The target is an HTH gntR-type domain-containing protein from Lactobacillaceae.

Target sequence: MQFAFNDTEPLFQQVTDQLAALILSGAVGEGEQLPSTTEIAGRYHLNPATVLKGVNQLVDQGLAYKQRGIGMFVQTGARAKLQAARRTQFVTQDVAQLVRTARQLGLTQEQVIDMIESGYSHAAD

Starting minibinder sequence: DTEEEKKYLLKQMFESFKAFMEFIEDLEKKGLLSDANKAYLYAIFDDVLEAFMEVLEELEEEENQ

Structure prediction before any mutation:
């Protein structure tokens, strides 16, 4: 578990997002145990109330479930749910911004496609 | 008042957490804590944190009624 926290976003939201990232990446599989509130708060020296708020948000989103006295686990279907939401965000935010910026720079559609193809070649590195 | 009660509970929650972490650190320093026992104790303390949160939520509900 390697989390990184900054002071530009709400801390409880960062807890939720980084736990979701473990699920999305497959680092913690469905039905497998997630780091606990106490573990996160202790390891990263965070207020336990803030961490618990972030953990409970993950549970409320249906991405994890708790078993009293045992721990917290990845909910069945959680990764697919996150993948679908992430793909939607990619189109509505990232691709939309790419197109807007490309138009501002005077790039043609063909030029942008060439840049994307080049990017895929570098990302394979 | 309800705000003062919430502040008190948040303080008690944090103080309990600090005491728990000091206990864990002491056991680790002495070599008395297995990974399995640590995970178990963390799970138990999560239940304690939940109990604090349940009381805070009850106070918020009373405030809104």
């Amino acid at each position: 578990m390697q989390f990184a926290f900054n002071d530009t976003e709400p801390l409880f939201q960062q807890v939720t997002d980084q736990l979701a990232a473990l699920i999305l990446s497959g680092a913690v599989g469905e039905g497998e145990q997630l780091p606990s509130t106490t573990e996160i708060a202790g390891r990263y020296h965070l207020n336990p109330a803030t961490v618990l708020k972030g953990v409970n948000q993950l549970v409320d989103q249906g991405l994890a479930y708790k078993q009293r006295g045992i721990g917290m686990f990845v909910q069945t279907g959680a990764r697919a749910k996150l993948q679908a939401a992430r793909r939607t965000q990619f189109v509505t935010q990232d691709v939309a911004q790419l197109v807007r910026t490309a138009r501002q720079l005077g790039l043609t559609q063909e030029q942008v496609i060439d840049m994307i193809e080049s990017g895929y070649s570098h990302a394979a590195d | 008042d309800t705000e003062e009660e919430k502040k008190y509970l948040l303080k008690q929650m944090f103080e309990s957490f600090k005491a728990f972490m000091e206990f864990i650190e002491d056991l680790e320093k002495k070599g008395l804590l297995s990974d399995a026992n640590k995970a178990y104790l963390y799970a138990i303390f999560d239940d304690v944190l939940e109990a604090f949160m349940e009381v805070l939520e009850e106070l918020e509900e009373e405030e809104n009624q």

All structures here are predictions, and each effect on binding is computed from them rather than measured.

The first step applies A39N+A51D to the starting binder, and the predicted effect is positive. Both positions lie in helix 2. Residue 39 has no stable contact with the target before or after, while D51 forms a salt bridge with the target's R68 where alanine had no lasting partner. This charge pair is the likelier source of the gain, though neither mutation is tested alone. Both carry forward in the incumbent, the best design so far.

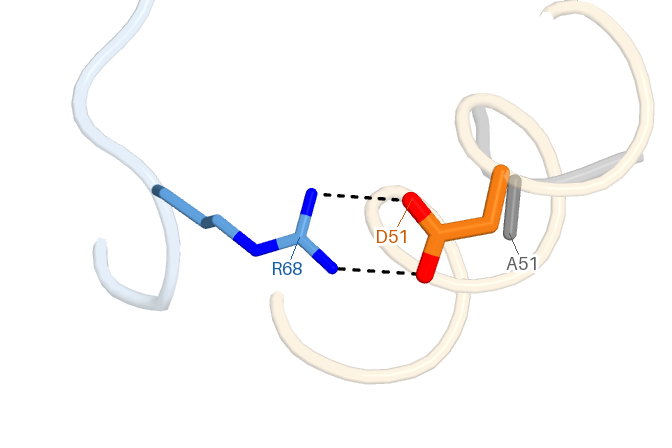
A51D is shown beside target R68, with the old side chain in gray, the new one in orange and the target in blue. The close-ups each come from a single predicted structure, whose polar contacts are dashed; a bond that most other predictions lack is treated as absent in the text.

Step 2 is F20G, in helix 1, and the variant is expected to be a much weaker binder than the incumbent. F20 rests against the target's T38, which glycine has no side chain to cover. The binder's F17 also loses target T38 and A41, and new contacts elsewhere do not compensate. Glycine may loosen the helix as well as leave a gap.

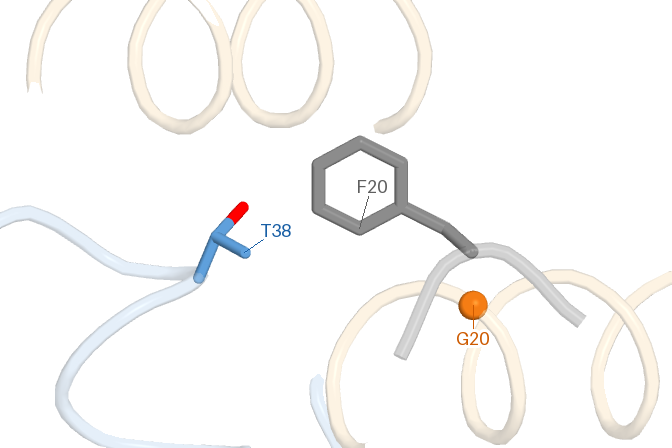
F20G is shown next to target T38.

Step 3, E50P+D51N, has a strongly negative predicted effect. In the incumbent, E50 and D51 form salt bridges with the target's K66 and R68, respectively. The variant cannot be placed reliably on the target, so its contacts are unknown. Removing both charges is a plausible cause, as is putting proline, which interrupts backbone hydrogen bonding, inside helix 2.

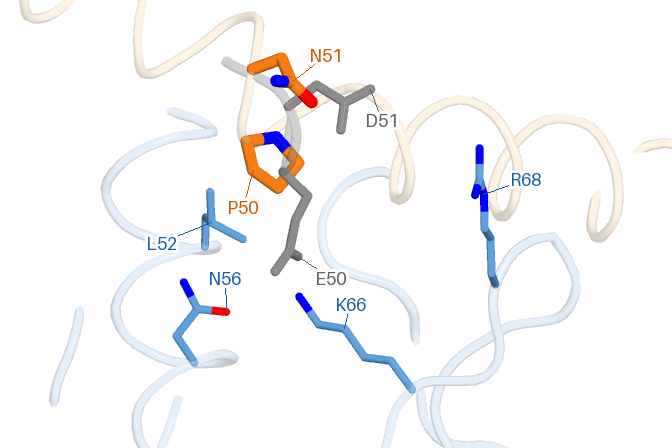
E50P+D51N appears with target L52, N56, K66 and R68.

With F17L+D46T in step 4, a far weaker binder is expected. F17, in helix 1, lies against the target's T38, A41 and P48. D46, in helix 2, hydrogen bonds to the backbone of target T37 and T38 and to the T38 side chain. No dependable binding mode emerges for the variant. Threonine probably cannot reproduce the carboxylate's bonding, but the missing ring may matter too.

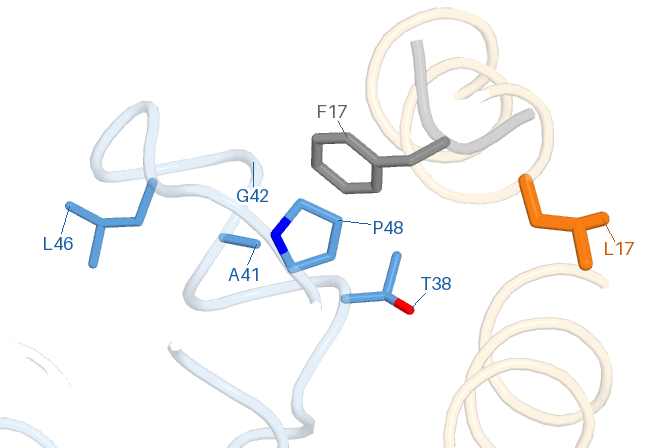
F17L, overlaid on the incumbent's pose, is shown with target T38, A41 and P48.

Step 5 tries F17S+D51E, and the predicted effect is large and negative. E51 preserves the salt bridge to target R68, whereas the small S17 keeps target P48 but loses T38 and A41. That points to poorer packing at position 17, although the pair does not isolate it.

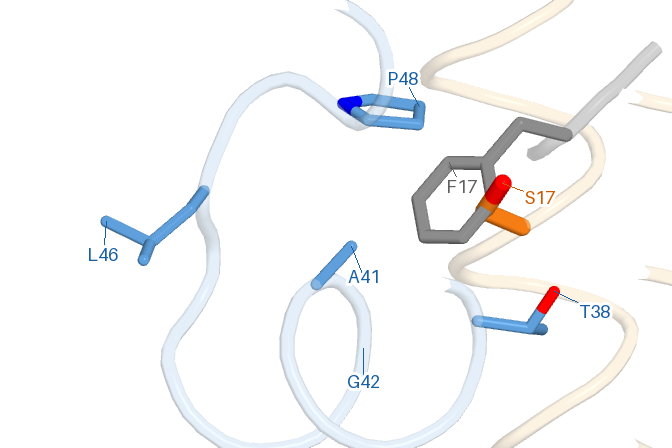
F17S is drawn among target T38, A41, G42, L46 and P48.

D46R+E50S, step 6, is expected to give a much weaker binder. It replaces the aspartate bonded to target T37 and T38 with a long, positive side chain, and removes the acid paired with target K66. The variant's placement is uncertain, but arginine is a hydrogen bond donor and seems a poor substitute for a compact acceptor.

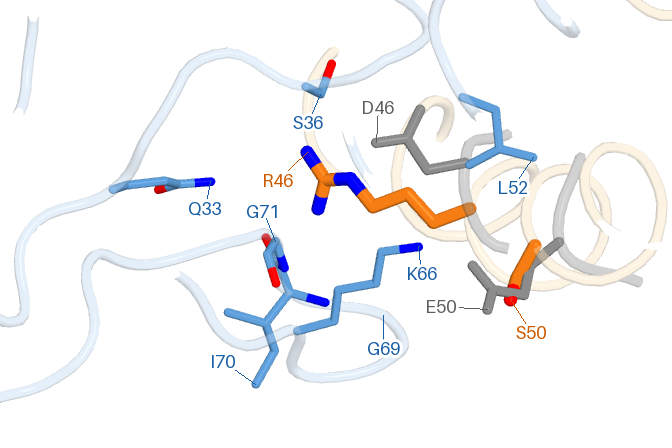
D46R+E50S is superimposed on the incumbent's pose near target S36, K66, G69 and I70.

For step 7, F17R+D51N, the predicted effect is again strongly negative. A flexible, charged side chain replaces the ring lying on target T38, A41 and P48, and a neutral amide replaces the partner of target R68. Either could be costly, and the modelled complex is too uncertain to show new contacts.

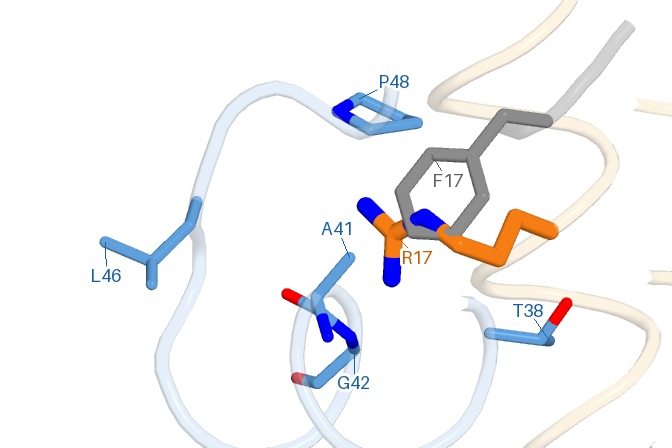
F17R is shown with target T38, A41 and P48.

Step 8 combines F45L+E50Q in helix 2 and yields what should be a far weaker binder in the predictions. L45 still touches target T38. Q50 trades the salt bridge with target K66 for hydrogen bonds to K66 and N56, while the binder's M13, F17 and F20 lose target A49, A41 and T38, respectively. Neutral hydrogen bonds may not make up for a charge pair, or the smaller leucine may disturb nearby packing.

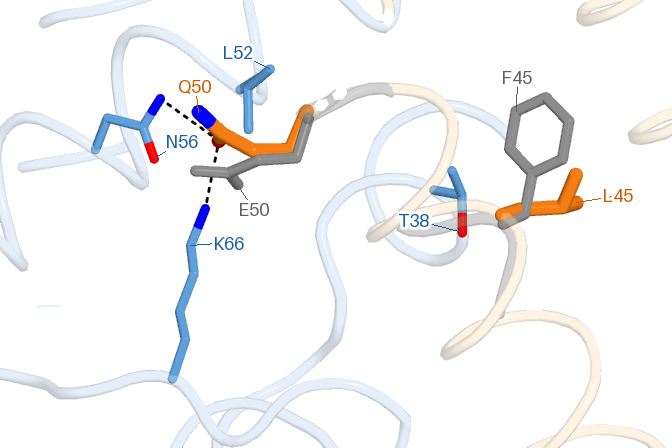
F45L+E50Q appears alongside target T38, L52, N56 and K66.

In step 9, A43L+F45Y has a negative predicted effect. Residue 43 still meets the target's I70 and residue 45 its T38, so the contacts do not explain the decline. The added bulk and hydroxyl group find no new partner.

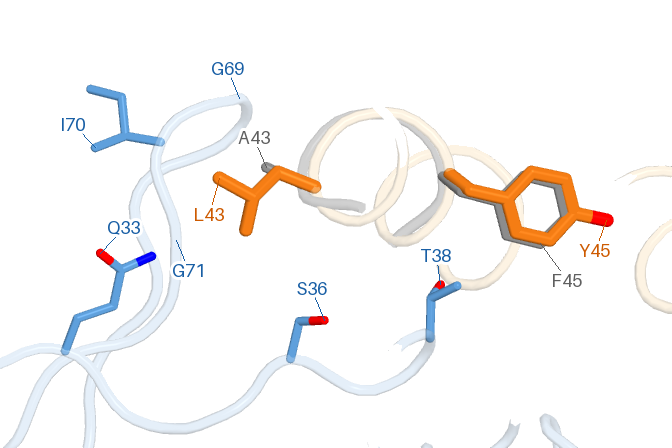
A43L+F45Y is drawn with target T38, G69 and I70.

Step 10 introduces F17E+E50M, and the result is expected to be a much weaker binder. It puts an acid where the ring covered the largely nonpolar patch around target A41 and P48, and takes one away from target K66. Both mutations look chemically mismatched, though there is no trustworthy pose to confirm this.

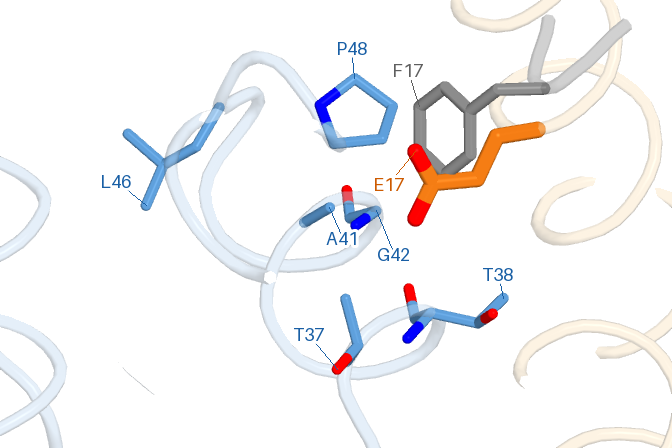
F17E is shown among target T37, T38, A41 and P48.

The predicted effect of Y42D, step 11, is strongly negative. Y42, in helix 2, lies across the target's T38 and E39. Aspartate keeps the T38 contact but brings a negative charge close to E39, and the binder's F20 loses its own contact with T38. Repulsion and the loss of the broad ring probably both contribute.

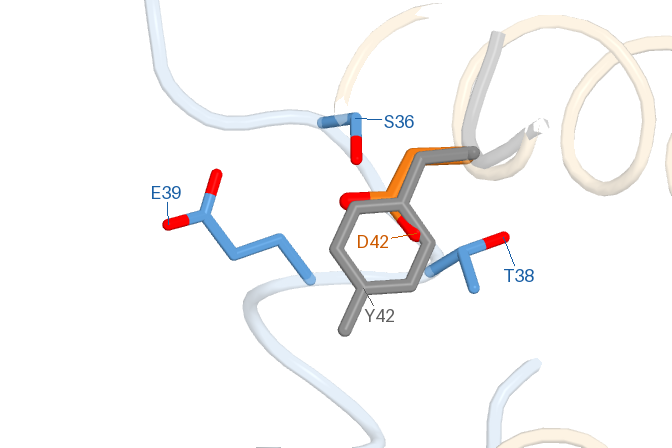
Y42D appears beside target S36, T38 and E39.

Step 12 makes the single mutation F17I, for which a far weaker binder is expected. Isoleucine retains target T38 and P48 but no longer reaches A41, and the binder's M13 comes away from target A49. Hydrophobicity alone seems insufficient here, perhaps because a branched side chain cannot fill the space as a flat ring does.

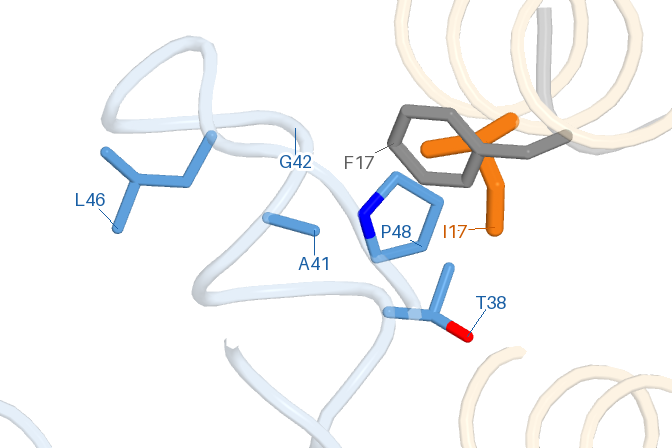
F17I is drawn with target T38, A41 and P48.

Step 13 is E50D, and its predicted effect is positive. The salt bridge to target K66 persists with a side chain one methylene shorter. Aspartate may hold the charge in a better position or give up less freedom on binding, but the contact itself does not reveal why. E50D joins A39N and A51D in the incumbent.

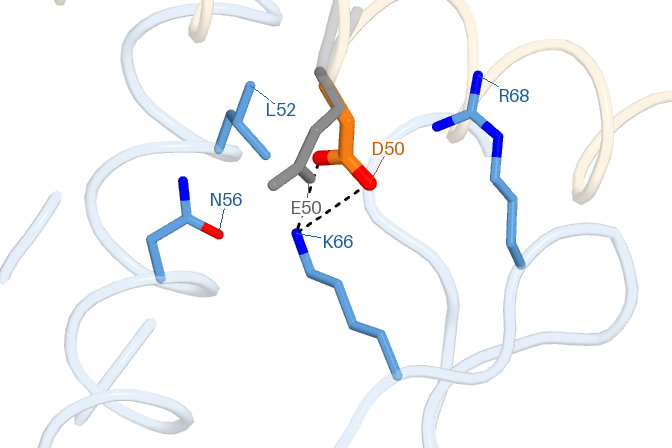
E50D is shown with target L52, N56, K66 and R68.

M21G, step 14, is expected to be a much weaker binder than this new incumbent. M21, in helix 1, covers the target's G42, whereas glycine only grazes G42 and T38. The binder's M13 and F17 lose contacts as its K18 picks up target H45 and L46, suggesting that the helix settles differently. A target glycine has no side chain, so the binder probably has to supply the bulk.

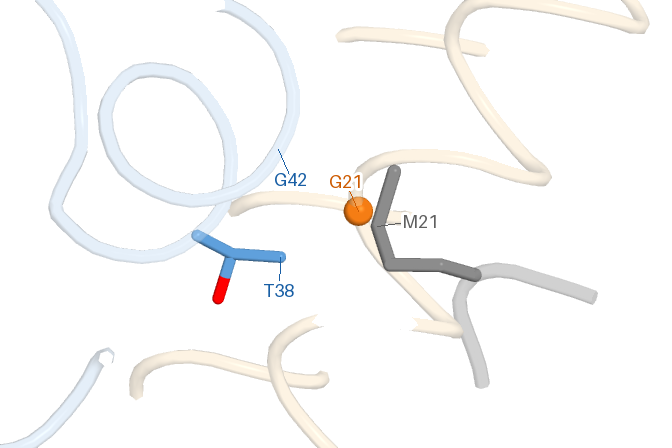
M21G appears opposite target T38 and G42.

Step 15 pairs F45L+D50N, with a large negative predicted effect. L45 stays on target T38, but N50 loses the salt bridge and makes only glancing contact with target L52, N56 and K66. Helix 1 also sheds some packing. Since asparagine is close to aspartate in size, charge is a likely factor, but as in step 8, F45L could share the blame.

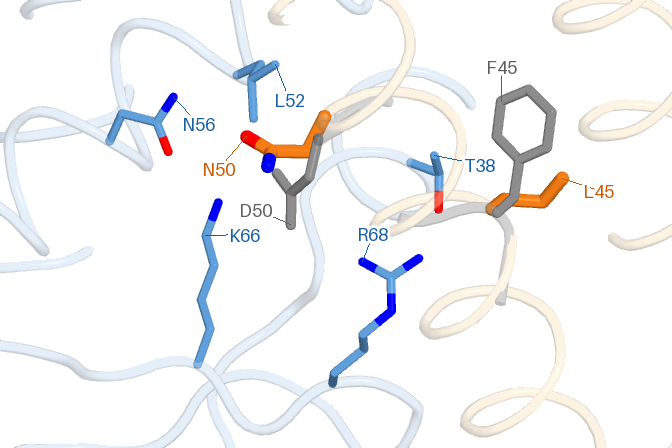
F45L+D50N is drawn near target T38, L52, N56 and K66.

In step 16, F17L+Y42V is expected to make a far weaker binder. L17 touches the same target residues as phenylalanine, while V42 keeps T38 and loses E39. The binder's D46 lets go of target T37 and gains a hydrogen bond to S36. Shrinking these rings may shift the neighbouring polar contacts, though the two mutations cannot be separated.

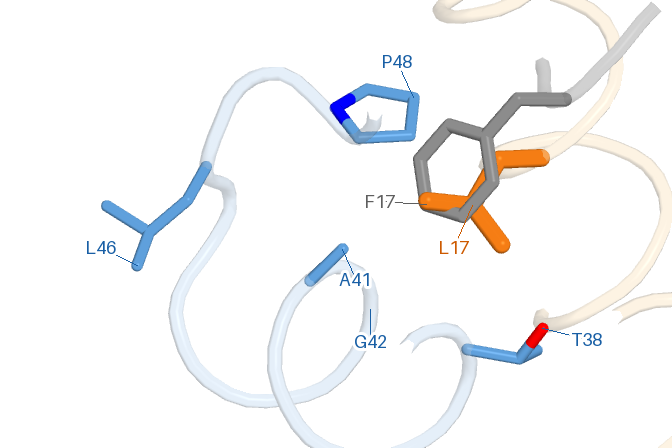
F17L is shown among target T38, A41, G42, L46 and P48.

For F17H+M53N, step 17, the predicted effect is positive. H17 keeps the ring's contacts with target T38, A41 and P48 and adds a hydrogen bond to the T38 backbone. N53, in helix 2, sits against target L52 as methionine did. The binder's F14 moves from target P48 to N47, and its D46 gains contact with target S36. A flat ring that can also hydrogen bond is an appealing explanation, but M53N may contribute. Both mutations enter the incumbent.

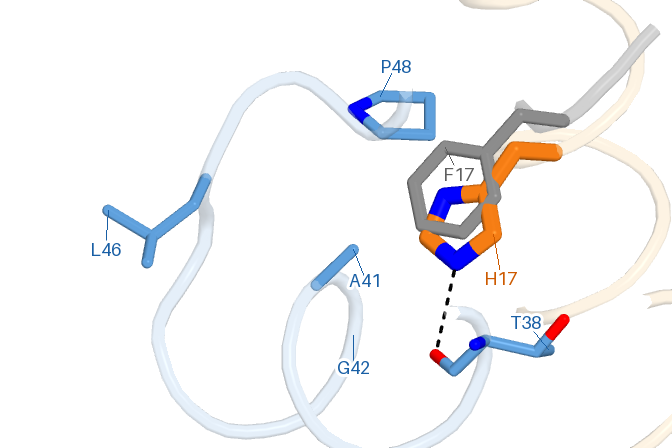
F17H appears with target T38, A41 and P48.

Step 18, Y42F+I44V, leaves predicted binding essentially unchanged. F42 covers target T38 and E39 just as tyrosine does, which suggests that the hydroxyl is dispensable. The binder's I44 only brushes target G69, and valine has no persistent contact. Neither mutation is kept.

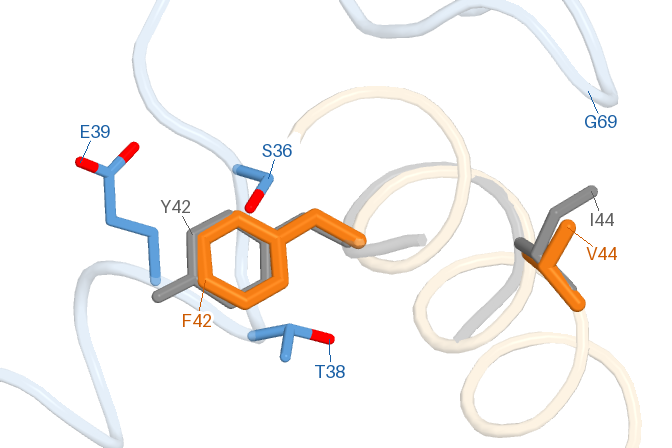
Y42F+I44V is drawn beside target S36, T38, E39 and G69.

Step 19 lengthens two helix 2 acids with D46E+D47E, and a much weaker binder is expected. E46 keeps the hydrogen bonds to target T37 and T38 and adds a salt bridge to K66. E47 keeps the bond to the target's G69 backbone and gains a salt bridge to R68, while the binder's D51 loses its own. These contacts do not readily explain so large a drop, though the longer side chains may fit with strain or compete for partners. The incumbent stands.

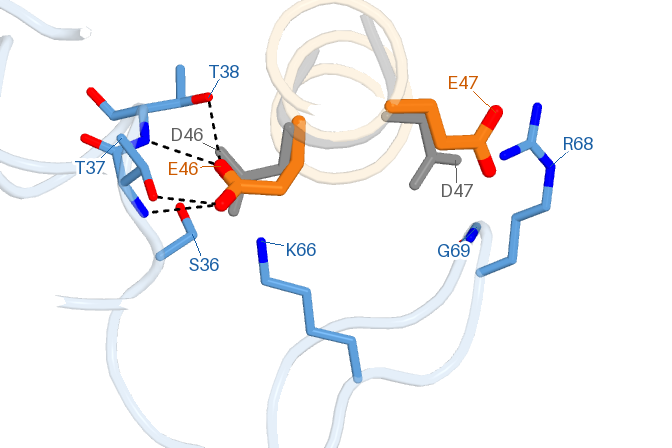
D46E+D47E is shown with target T37, T38, K66, R68 and G69.

The best design overall is the incumbent from step 17, carrying F17H+A39N+E50D+A51D+M53N. It is expected to be a much stronger binder than the starting design, and its interface is predicted with confidence.

Final sequence: DTEEEKKYLLKQMFESHKAFMEFIEDLEKKGLLSDANKNYLYAIFDDVLDDFNEVLEELEEEENQ

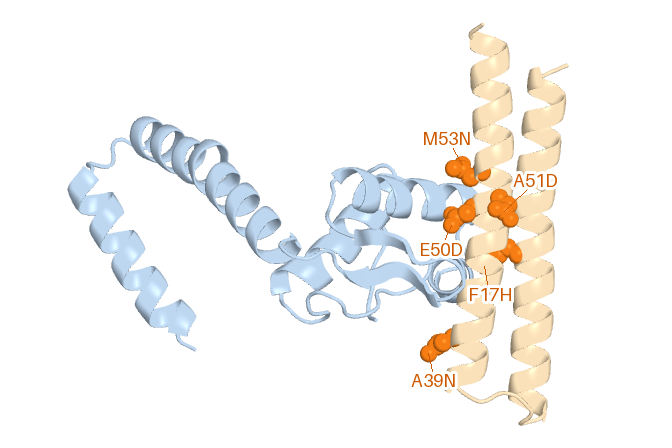
The whole final complex is shown with the target in pale blue, the binder in pale orange and the side chains that differ from the start as orange spheres.

Against this target, the predictions favor a binder that surrounds the target's T38 with rings and offers acids to its K66 and R68. Binder position 17 does best with a flat ring over target T38, A41 and P48, either phenylalanine or the hydrogen-bonding histidine of the best design. On the same helix, F20 and M21 supply bulk against target T38 and G42. On helix 2, position 42 appears to accept tyrosine or phenylalanine. F45 and a small A43 are the safer choices, although they are only ever changed alongside another position, and N53 is compatible with the contact on target L52.

On the polar side, the favored binder has a set of aspartates: D46 at the backbone of target T37 and T38, D47 at the backbone of G69, D50 paired with K66 and D51 with R68. The preference for the shorter acid is isolated only at position 50. The predictions argue against glycine at binder positions 20 and 21, a side chain without a ring at 17, and an acid at 42 beside target E39. On the less direct evidence of paired mutations, they also disfavor removing the charge at 46 or 50 and lengthening 46 and 47 together.